# Tuning an antibody Fv against an XRE-family transcriptional regulator

The target was a Bacillota transcriptional regulator containing an XRE-family helix-turn-helix domain.

Target sequence: MDSNTMGERIRTMLYEKGMTQKDLATAAGITEAAVSLYIKGDRVPRSTVLSKIAIALNTTPEYLIEGIPNDVKGELGYARRLIARNVEQMTKSEKMELINILMGADDDQ

Starting Fv, with VH and VL each numbered sequentially: VH: QVQLQESGAGLVKPSETLSLTCGVAGGFSINHDWSWIRQPPGKGLEWIGEIFFGSITNYNPSLKSRVTISVDTSKSQFSLKLSSVTAADTAVYYCARLFESDADGGSLDYWGQGTLVTVSS VL: DIQMTQSPSILSASVGDRVTITCRASQSVYRYLAWYQQKPGKAPTLVIYDATTLQSGVPSRFSGTESGTEFTLTISSLQPDDFATYYCQQDFSYTITFGQGTKLEIK

Predicted starting complex, target first:
């Protein structure tokens, strides 16, 4: 498991929510020392503590573990709108770059 | 009350794969962490690895290239596979639950009775 | 990798004795330490977790202490049921490690 990646996600969510490490410790019912260790990547929470942290941050254990949003549909919908709004102003090179990204994923055999 | 029971073949040939299953009664949940531990005859305890949240694994670095731990939630079971075994892998194998305290400390509060696996030609 | 070193390896004692088993960590493990009792032919059983907290159902004659990297398990008045091998275990790092064990024998 990549503990540094989970610790960075926790730190980022604390910043976004205006929470301190003490606030997380209180909300999750764990010690400030434990929160510091998780953020530094010196220790990884297991199922019970991870669930408490996820609840306190209003997120999911899956996001904390993997970092991949569960709602790809929403992100794709937004991306489609951005492209549609800007396509008339994009250069041929910019269009080809997007096409290469989309087709490159399919060519990974 | 959690009860764990190891099952699997007690004799494995060198170079083959050791395969064990732990059945869990009374409280199987993806919120609990599960571990495998072994003890060579007359020797101390060696942690093999753990699985938590149904899919996240952590393995003893000395064994990690040969170990796979997995969960079958529909059967309330988790499993150990240890590939390419030698006589050095002869041991009593235990499954256990890892308990996280409110202070986030981990300990093994429920153990199976253990099963001896002998690696012999 | 955190090494846990127990002393003594073998301890001979009589019923009624006060005995102390020591476990030293190669680096700080904070309070992430547990003690186990194992009788011959049986699985280990949890005695103490979080360095000093007694597991439910364990007699009050068992206690644990923590001082820096040194941890102790004490039995205040040894009973016949207490003769066993004892292991400490750290859970601070990604790799759980055990001490090598202390065999508590009848004198």
């Amino acid at each position: 498991m990549d503990s540094n990646t989970m610790g960075e996600r926790i730190r980022t969510m604390l910043y976004e929510k205006g929470m301190t490490q003490k606030d997380l410790a209180t909300a999750a019912g764990i010690t400030e020392a434990a929160v510091s260790l998780y953020i530094k990547g010196d220790r990884v929470p297991r199922s019970t503590v991870l669930s408490k942290i996820a609840i306190a941050l209003n997120t999911t254990p899956e996001y904390l573990i993997e970092g991949i949003p569960n709602d790809v549909k929403g992100e794709l919908g937004y991306a489609r709108r951005l492209i549609a709004r800007n396509v008339e102003q994009m250069t041929k090179s910019e269009k080809m770059e997007l096409i290469n990204i989309l087709m490159g994923a399919d060519d990974d055999q | 009350q959690v009860q764990l029971q190891e099952s699997g073949a007690g004799l494995v040939k060198p170079s083959e794969t050791l395969s064990l299953t732990c059945g869990v009664a009374g409280g199987f949940s993806i919120n609990h962490d599960w571990s495998w531990i072994r003890q060579p005859p007359g020797k101390g305890l060696e942690w093999i690895g753990e699985i938590f949240f149904g899919s996240i694994t952590n393995y003893n670095p000395s064994l990690k290239s040969r170990v796979t731990i997995s969960v079958d939630t529909s059967k309330s079971q988790f499993s150990l596979k240890l590939s390419s075994v030698t006589a050095a892998d002869t041991a009593v194998y235990y499954c256990a639950r890892l308990f996280e305290s409110d202070a986030d400390g981990g300990s093994l509060d429920y153990w199976g009775q253990g099963t001896l696996v002998t690696v012999s030609s | 990798d955190i090494q846990m070193t127990q002393s003594p390896s073998i301890l001979s004692a009589s019923v009624g004795d006060r005995v102390t088993i020591t476990c030293r960590a190669s680096q700080s493990v904070y309070r992430y330490l547990a003690w186990y009792q194992q009788k011959p032919g049986k699985a280990p059983t949890l005695v103490i977790y979080d360095a000093t907290t007694l597991q439910s159902g364990v007699p009050s004659r068992f206690s644990g202490t923590e001082s820096g990297t040194e941890f102790t398990l004490t039995i205040s008045s040894l009973q016949p049921d207490d003769f066993a091998t004892y292991y400490c275990q750290q859970d601070f790092s990604y790799t759980i490690t055990f001490g090598q064990g202390t065999k508590l024998e009848i004198k």

Every structure and every effect on binding described here was computed rather than measured.

## Trial 1

For the binder carrying VH L98V, VH D104L and VL Y32F, predicted association was strongly disfavored relative to the parent, here the starting design. In that design, VH L98 lay against target R46 and VL Y32 against target R43, while VH D104 formed a salt bridge with R43 and a hydrogen bond with target Y38. Leucine can make neither side-chain bond, a plausible cost, but the variant could not be placed reliably and the cause remained uncertain.

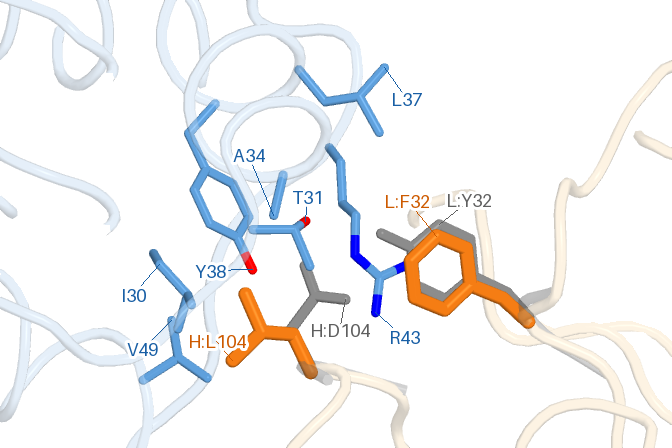
VH D104L and VL Y32F are overlaid on the parent's pose near target Y38 and R43, with old side chains gray, new ones orange and target residues blue. The close-ups each come from a single predicted structure, whose polar contacts are dashed; the discussion ignores those that don't recur across predictions.

## Trial 2

Here VH F52D, VH A103S, VH G106A and VL Y94R raised predicted binding, and this variant became the parent. The pose shifted. VH F52 had rested on target M1 and R46, whereas the smaller, polar aspartate hydrogen-bonded to target S47. VL R94 still met target V44, and its backbone and that of VL S93 now bonded to target R46. VH S103 and A106 only grazed the target. The new polar contacts may have outweighed those lost by VH D33 and F53, although no replacement was tested alone.

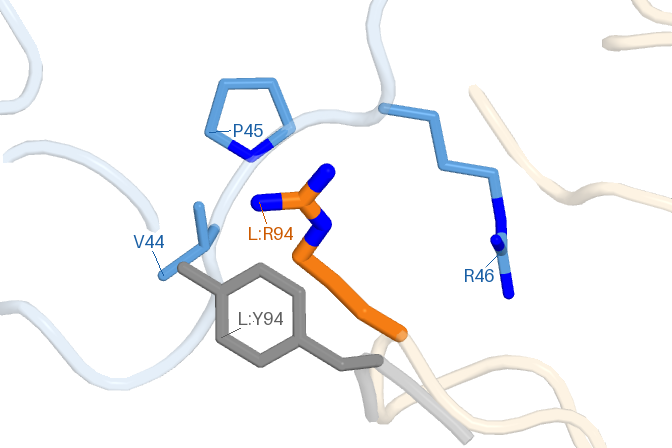
VL Y94R is shown near target V44, P45 and R46, with the old binder overlaid on the new pose.

## Trial 3

The predicted effect of VH I56L, VL Y30I and VL D91E on binding was a reduction, so the parent stayed. VL I30 still touched target L37, and VL E91 preserved the salt bridge to target R43. At VH 56, a light touch on target S47 and R81 became closer packing against S47 and P61. Meanwhile, VH D52 lost its hydrogen bond to target S47, and VH E50 and L98 lost their packing against target R46. These indirect losses may explain the decline.

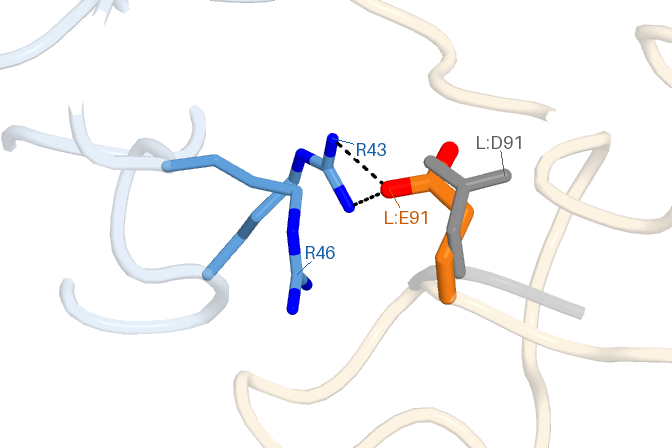
VL D91E is shown with target R43 and R46.

## Trial 4

Following VH S29A, VH S103N and VL D91T, modelled binding was reduced, and the replacements were dropped. VH A29 lost a faint contact with target E88, while the longer VH N103 reached target T31 with a hydrogen bond. VL T91 kept its backbone bond to target R43 but lacked the salt bridge. Branched threonine may fit poorly there, though its effect could not be separated from the others.

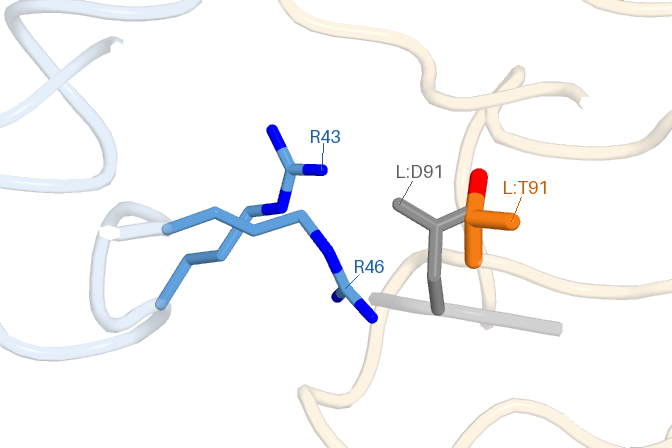
VL D91T is shown with target R43 and R46.

## Trial 5

With VH G54T, VH L98F, VL Y32D and VL T95A, computed association was strongly disfavored relative to the parent, and no dependable pose emerged. In the parent, the VH G54 backbone bonded to target R80, VL Y32 covered target L37 and R43, and VH L98 leaned on target R46, which VL T95 only brushed. Added bulk at the VH positions, or a charge beside hydrophobic L37, could have disrupted this fit.

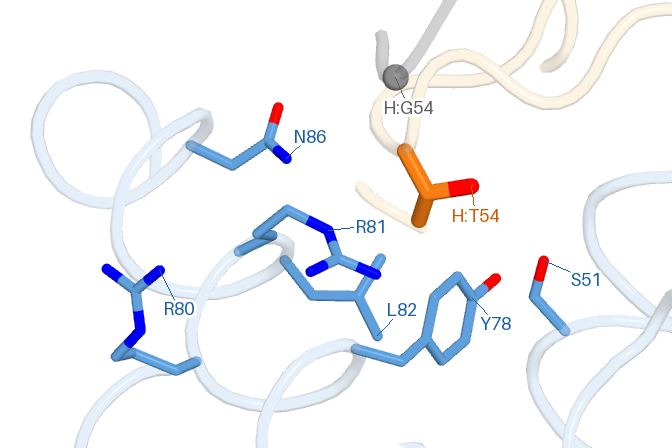
VH G54T is shown near target R80, R81 and L82.

## Trial 6

Here VH F53I, VL Y30V and VL D91T lowered predicted binding and were not kept. VH I53 retained the contact with target A84 and added R85. However, VL V30 no longer reached target L37, and VL T91 again gave up the salt bridge to target R43. Valine may have been too short to cover the leucine, and threonine at VL 91 was again a suspect.

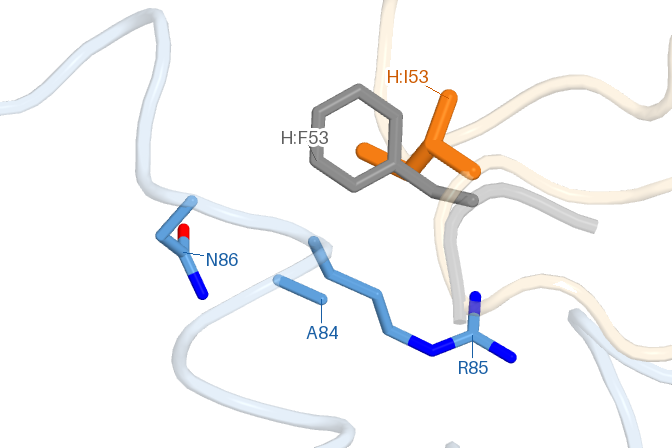
VH F53I is shown with target A84, R85 and N86.

## Trial 7

The predicted effect of VH D102E, VH L108F and VL D91S on binding was an improvement, giving a new parent. VH E102 kept the backbone-to-backbone bond with target T31, and VH 108 still made no lasting contact. VL S91 held target R43 through its backbone alone, so the salt bridge from this position was dispensable.

Elsewhere, VH D104 settled against target Y38 and V49, and VH E100 against target R46, while VH E50 and VL F92 lost some packing. A closer fit of the third VH binding loop, CDR-H3, may account for the gain.

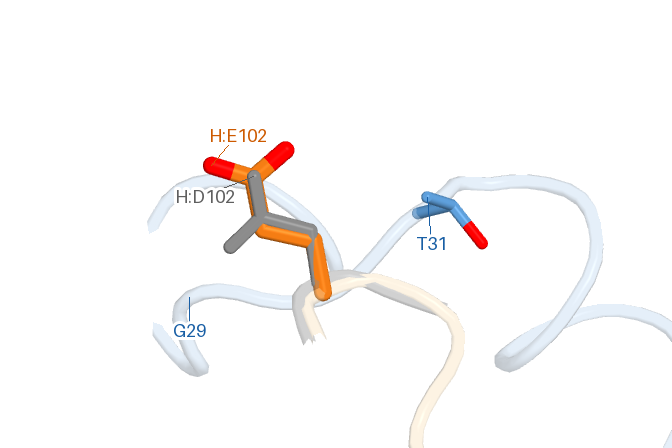
VH D102E is shown near target G29 and T31, with the old binder overlaid on the new pose.

## Trial 8

Following VH I56L and VH S103T, predicted binding was reduced, and the parent was retained. VH T103 skimmed the same target residues as serine had. VH L56 added packing on target P61, but VH D52 switched its hydrogen bond from target S47 to S51, and VH E100 came off target R46. As in trial 3, leucine at VH 56 accompanied loss of the S47 bond, suggesting that its shape displaced the nearby aspartate.

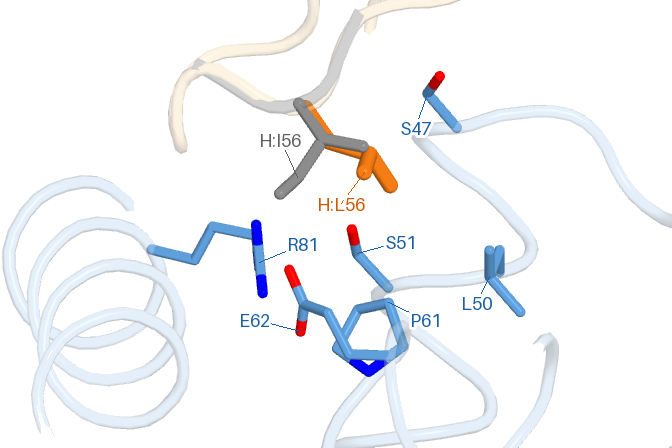
VH I56L is shown near target S47, S51 and P61, with the old binder overlaid on the new pose.

## Trial 9

For the binder carrying VH D52S and VL F92E, modelled association was strongly disfavored relative to the parent. VH S52 touched target S47 without hydrogen-bonding to it. VL E92 exchanged aromatic packing on target R43 for a salt bridge, and packing on target L37, R46 and V49 was lost elsewhere. A new charge pair apparently could not compensate, perhaps because charged groups must shed water to pair.

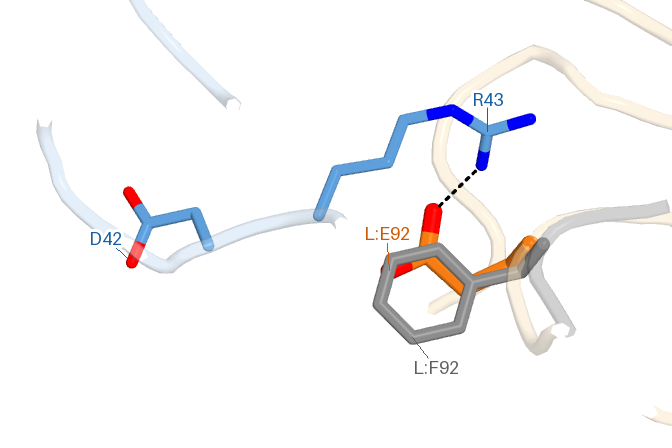
VL F92E is shown with target D42 and R43.

## Trial 10

Here VH E100F, VH S103H and VH D104I sharply lowered predicted binding, leaving no trustworthy pose. In the parent, which was kept, VH E100 lay against target R46 and VH S103 made only glancing contacts. As in trial 1, a hydrophobic residue at VH 104 removed the carboxylate that engaged target Y38 and R43. That loss is a likely contributor, though the new rings could also have crowded the loop.

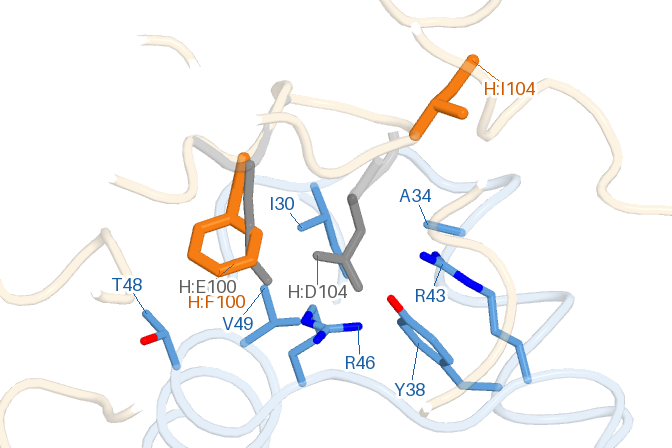
VH D104I and VH E100F are overlaid on the parent's pose near target Y38, R43, R46 and V49.

## Trial 11

The computed effect of VL Y30L and VL I96L on binding was roughly neutral, and the parent stayed. VL L30 still packed against target L37, and VL L96 against target R46. Leucine seemingly supplied enough nonpolar surface at both sites, so VL 30 did not appear to need a ring.

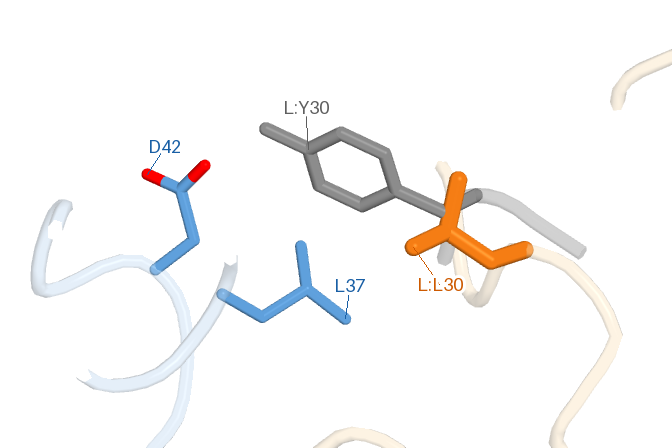
VL Y30L is shown with target L37 and D42.

## Trial 12

Following VH N58D, VH D104E, VL S91I and VL F92L, predicted binding was greatly reduced, and the variant, which had no reliable placement, was discarded. VH N58 had only brushed target R46, but VH D104, VL S91 and VL F92 all converged on target R43. Glutamate kept the charge at VH 104 while adding length. Reshaping this cluster may have spoiled its geometry even with the charge conserved.

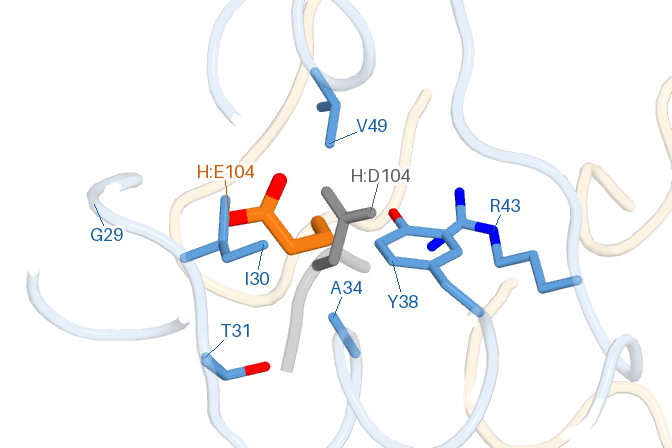
VH D104E is shown near target Y38, R43 and V49.

## Trial 13

With VH D52R, VH S55G, VH G105L and VL S91A, predicted association was strongly disfavored relative to the parent. The pose shifted, and VH R52 bonded to the backbone of target P45 instead of to S47, bringing its positive charge close to target R46. Repulsion is a reasonable explanation. VL A91 kept its backbone bond to target R43. VH G55 and L105 made no stable contacts, although adding or removing glycine can alter loop shape.

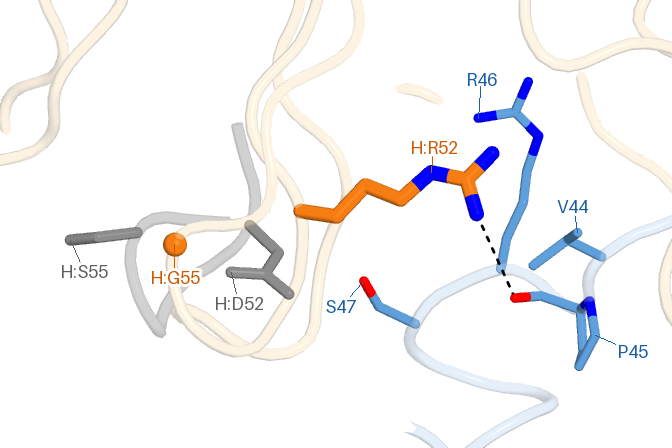
VH D52R and VH S55G are shown with target P45, R46 and S47, with the old binder overlaid on the new pose.

## Trial 14

Here VH N31D and VH D52Y lowered modelled binding and were not carried forward. VH 31 went from marginal contact to a salt bridge with target R85. VH Y52 packed on target S47 and S51, hydrogen-bonding to the latter. The bond to target S47 disappeared, as did VH I56 packing there and the VH D33 bond to target T48. Those losses may have outweighed the additions.

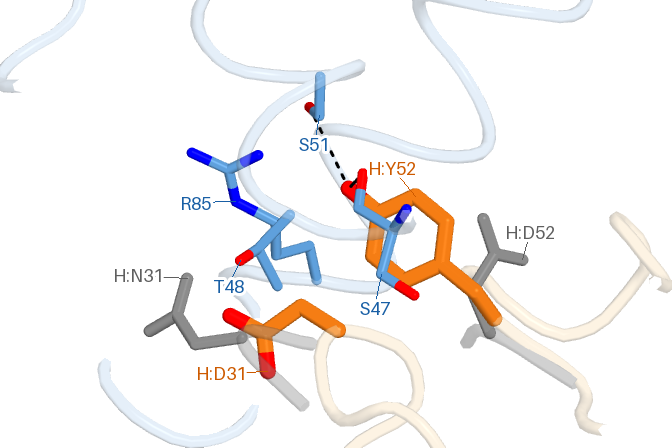
VH D52Y and VH N31D are shown near target S47, S51 and R85, with the old binder overlaid on the new pose.

## Trial 15

Judged against the parent, the predicted effect of VH E102D and VL F92V on binding was a reduction. VH D102 kept the backbone bond to target T31, and VL V92 still bonded to and packed against target R43. The contacts did not explain the decline, although valine offers an arginine less surface than a flat ring does.

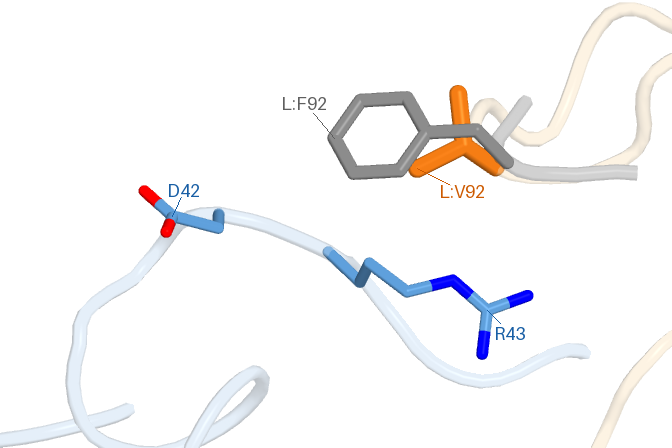
VL F92V is shown with target D42 and R43.

## Trial 16

Following VH D33N and VL R31I, predicted binding was enhanced, and the variant became the parent. VH D33 had hydrogen-bonded to target T48. Neutral VH N33 only skimmed target R46, S47 and T48, and VH E100 took over the T48 bond. VL 31 had no persistent contact before or after. Removing its positive charge might suit an arginine-rich site, but neither replacement could be credited alone.

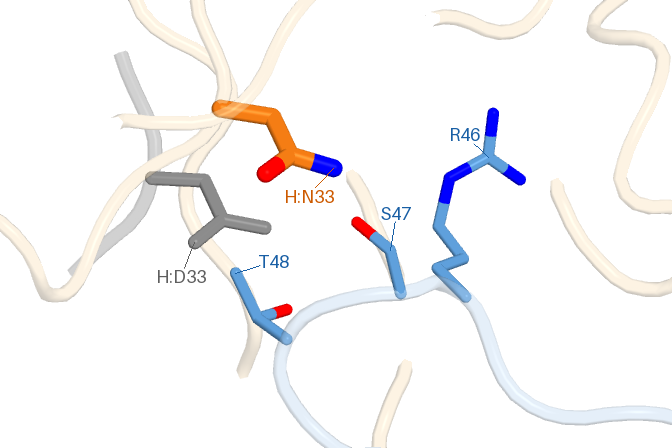
VH D33N is shown with target R46, S47 and T48.

## Trial 17

For the binder carrying VH F53L and VH E100I, computed association was about on par with the parent, which was kept. VH L53 lost contact with target A84, VH I100 could not hydrogen-bond to target T48, and VH L98 came off target R46. VH D104 gained packing on target R43 and a bond to the R46 backbone. The lost contacts were apparently either minor or compensated.

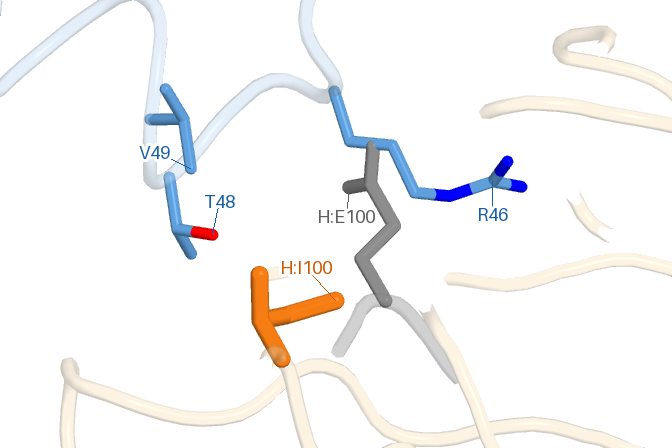
VH E100I is shown with target R46, T48 and V49.

## The final design

The best design came from trial 16 and was predicted to bind far better than the start. It carried VH D33N, F52D, D102E, A103S, G106A and L108F, with VL R31I, D91S and Y94R.

Final sequence: VH: QVQLQESGAGLVKPSETLSLTCGVAGGFSINHNWSWIRQPPGKGLEWIGEIDFGSITNYNPSLKSRVTISVDTSKSQFSLKLSSVTAADTAVYYCARLFESESDGASFDYWGQGTLVTVSS VL: DIQMTQSPSILSASVGDRVTITCRASQSVYIYLAWYQQKPGKAPTLVIYDATTLQSGVPSRFSGTESGTEFTLTISSLQPDDFATYYCQQSFSRTITFGQGTKLEIK

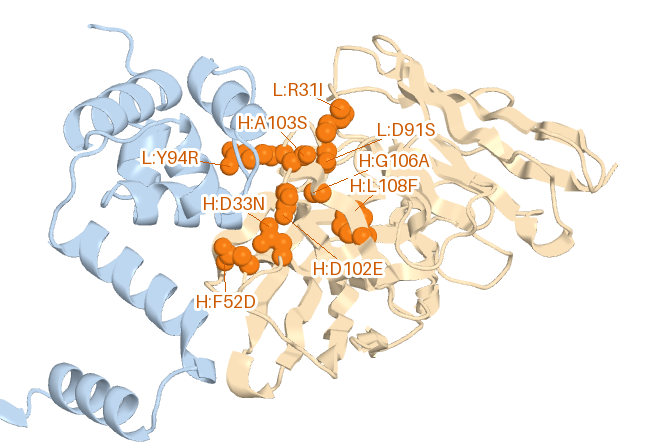
The final complex is shown with the target pale blue, the binder pale orange and side chains that differ from the start as orange spheres.

## What this target wants from a binder

The predictions favored an interface built around target R43, R46 and S47, though preferences at single positions are inferences from grouped replacements.

At target R43, they favored aspartate at VH 104, which also engaged target Y38 and V49, aromatic rings at VL 32 and 92, and a small serine at VL 91. Target R46 was held by acidic VH E50, aliphatic VH L98 and VL I96, and the backbones of VL S93 and R94. Target S47 was best served by a hydrogen-bonding aspartate at VH 52 with isoleucine at VH 56. Target L37 accepted tyrosine or leucine at VL 30, and VH 53 and 100 also tolerated some change.

The predictions disfavored variants that replaced VH D104 or VL F92, put leucine at VH 56, branched the side chain at VL 91, or placed a positive charge at VH 52 beside target R46. New salt bridges did not improve predicted binding when the S47 hydrogen bond and existing packing were lost along the way.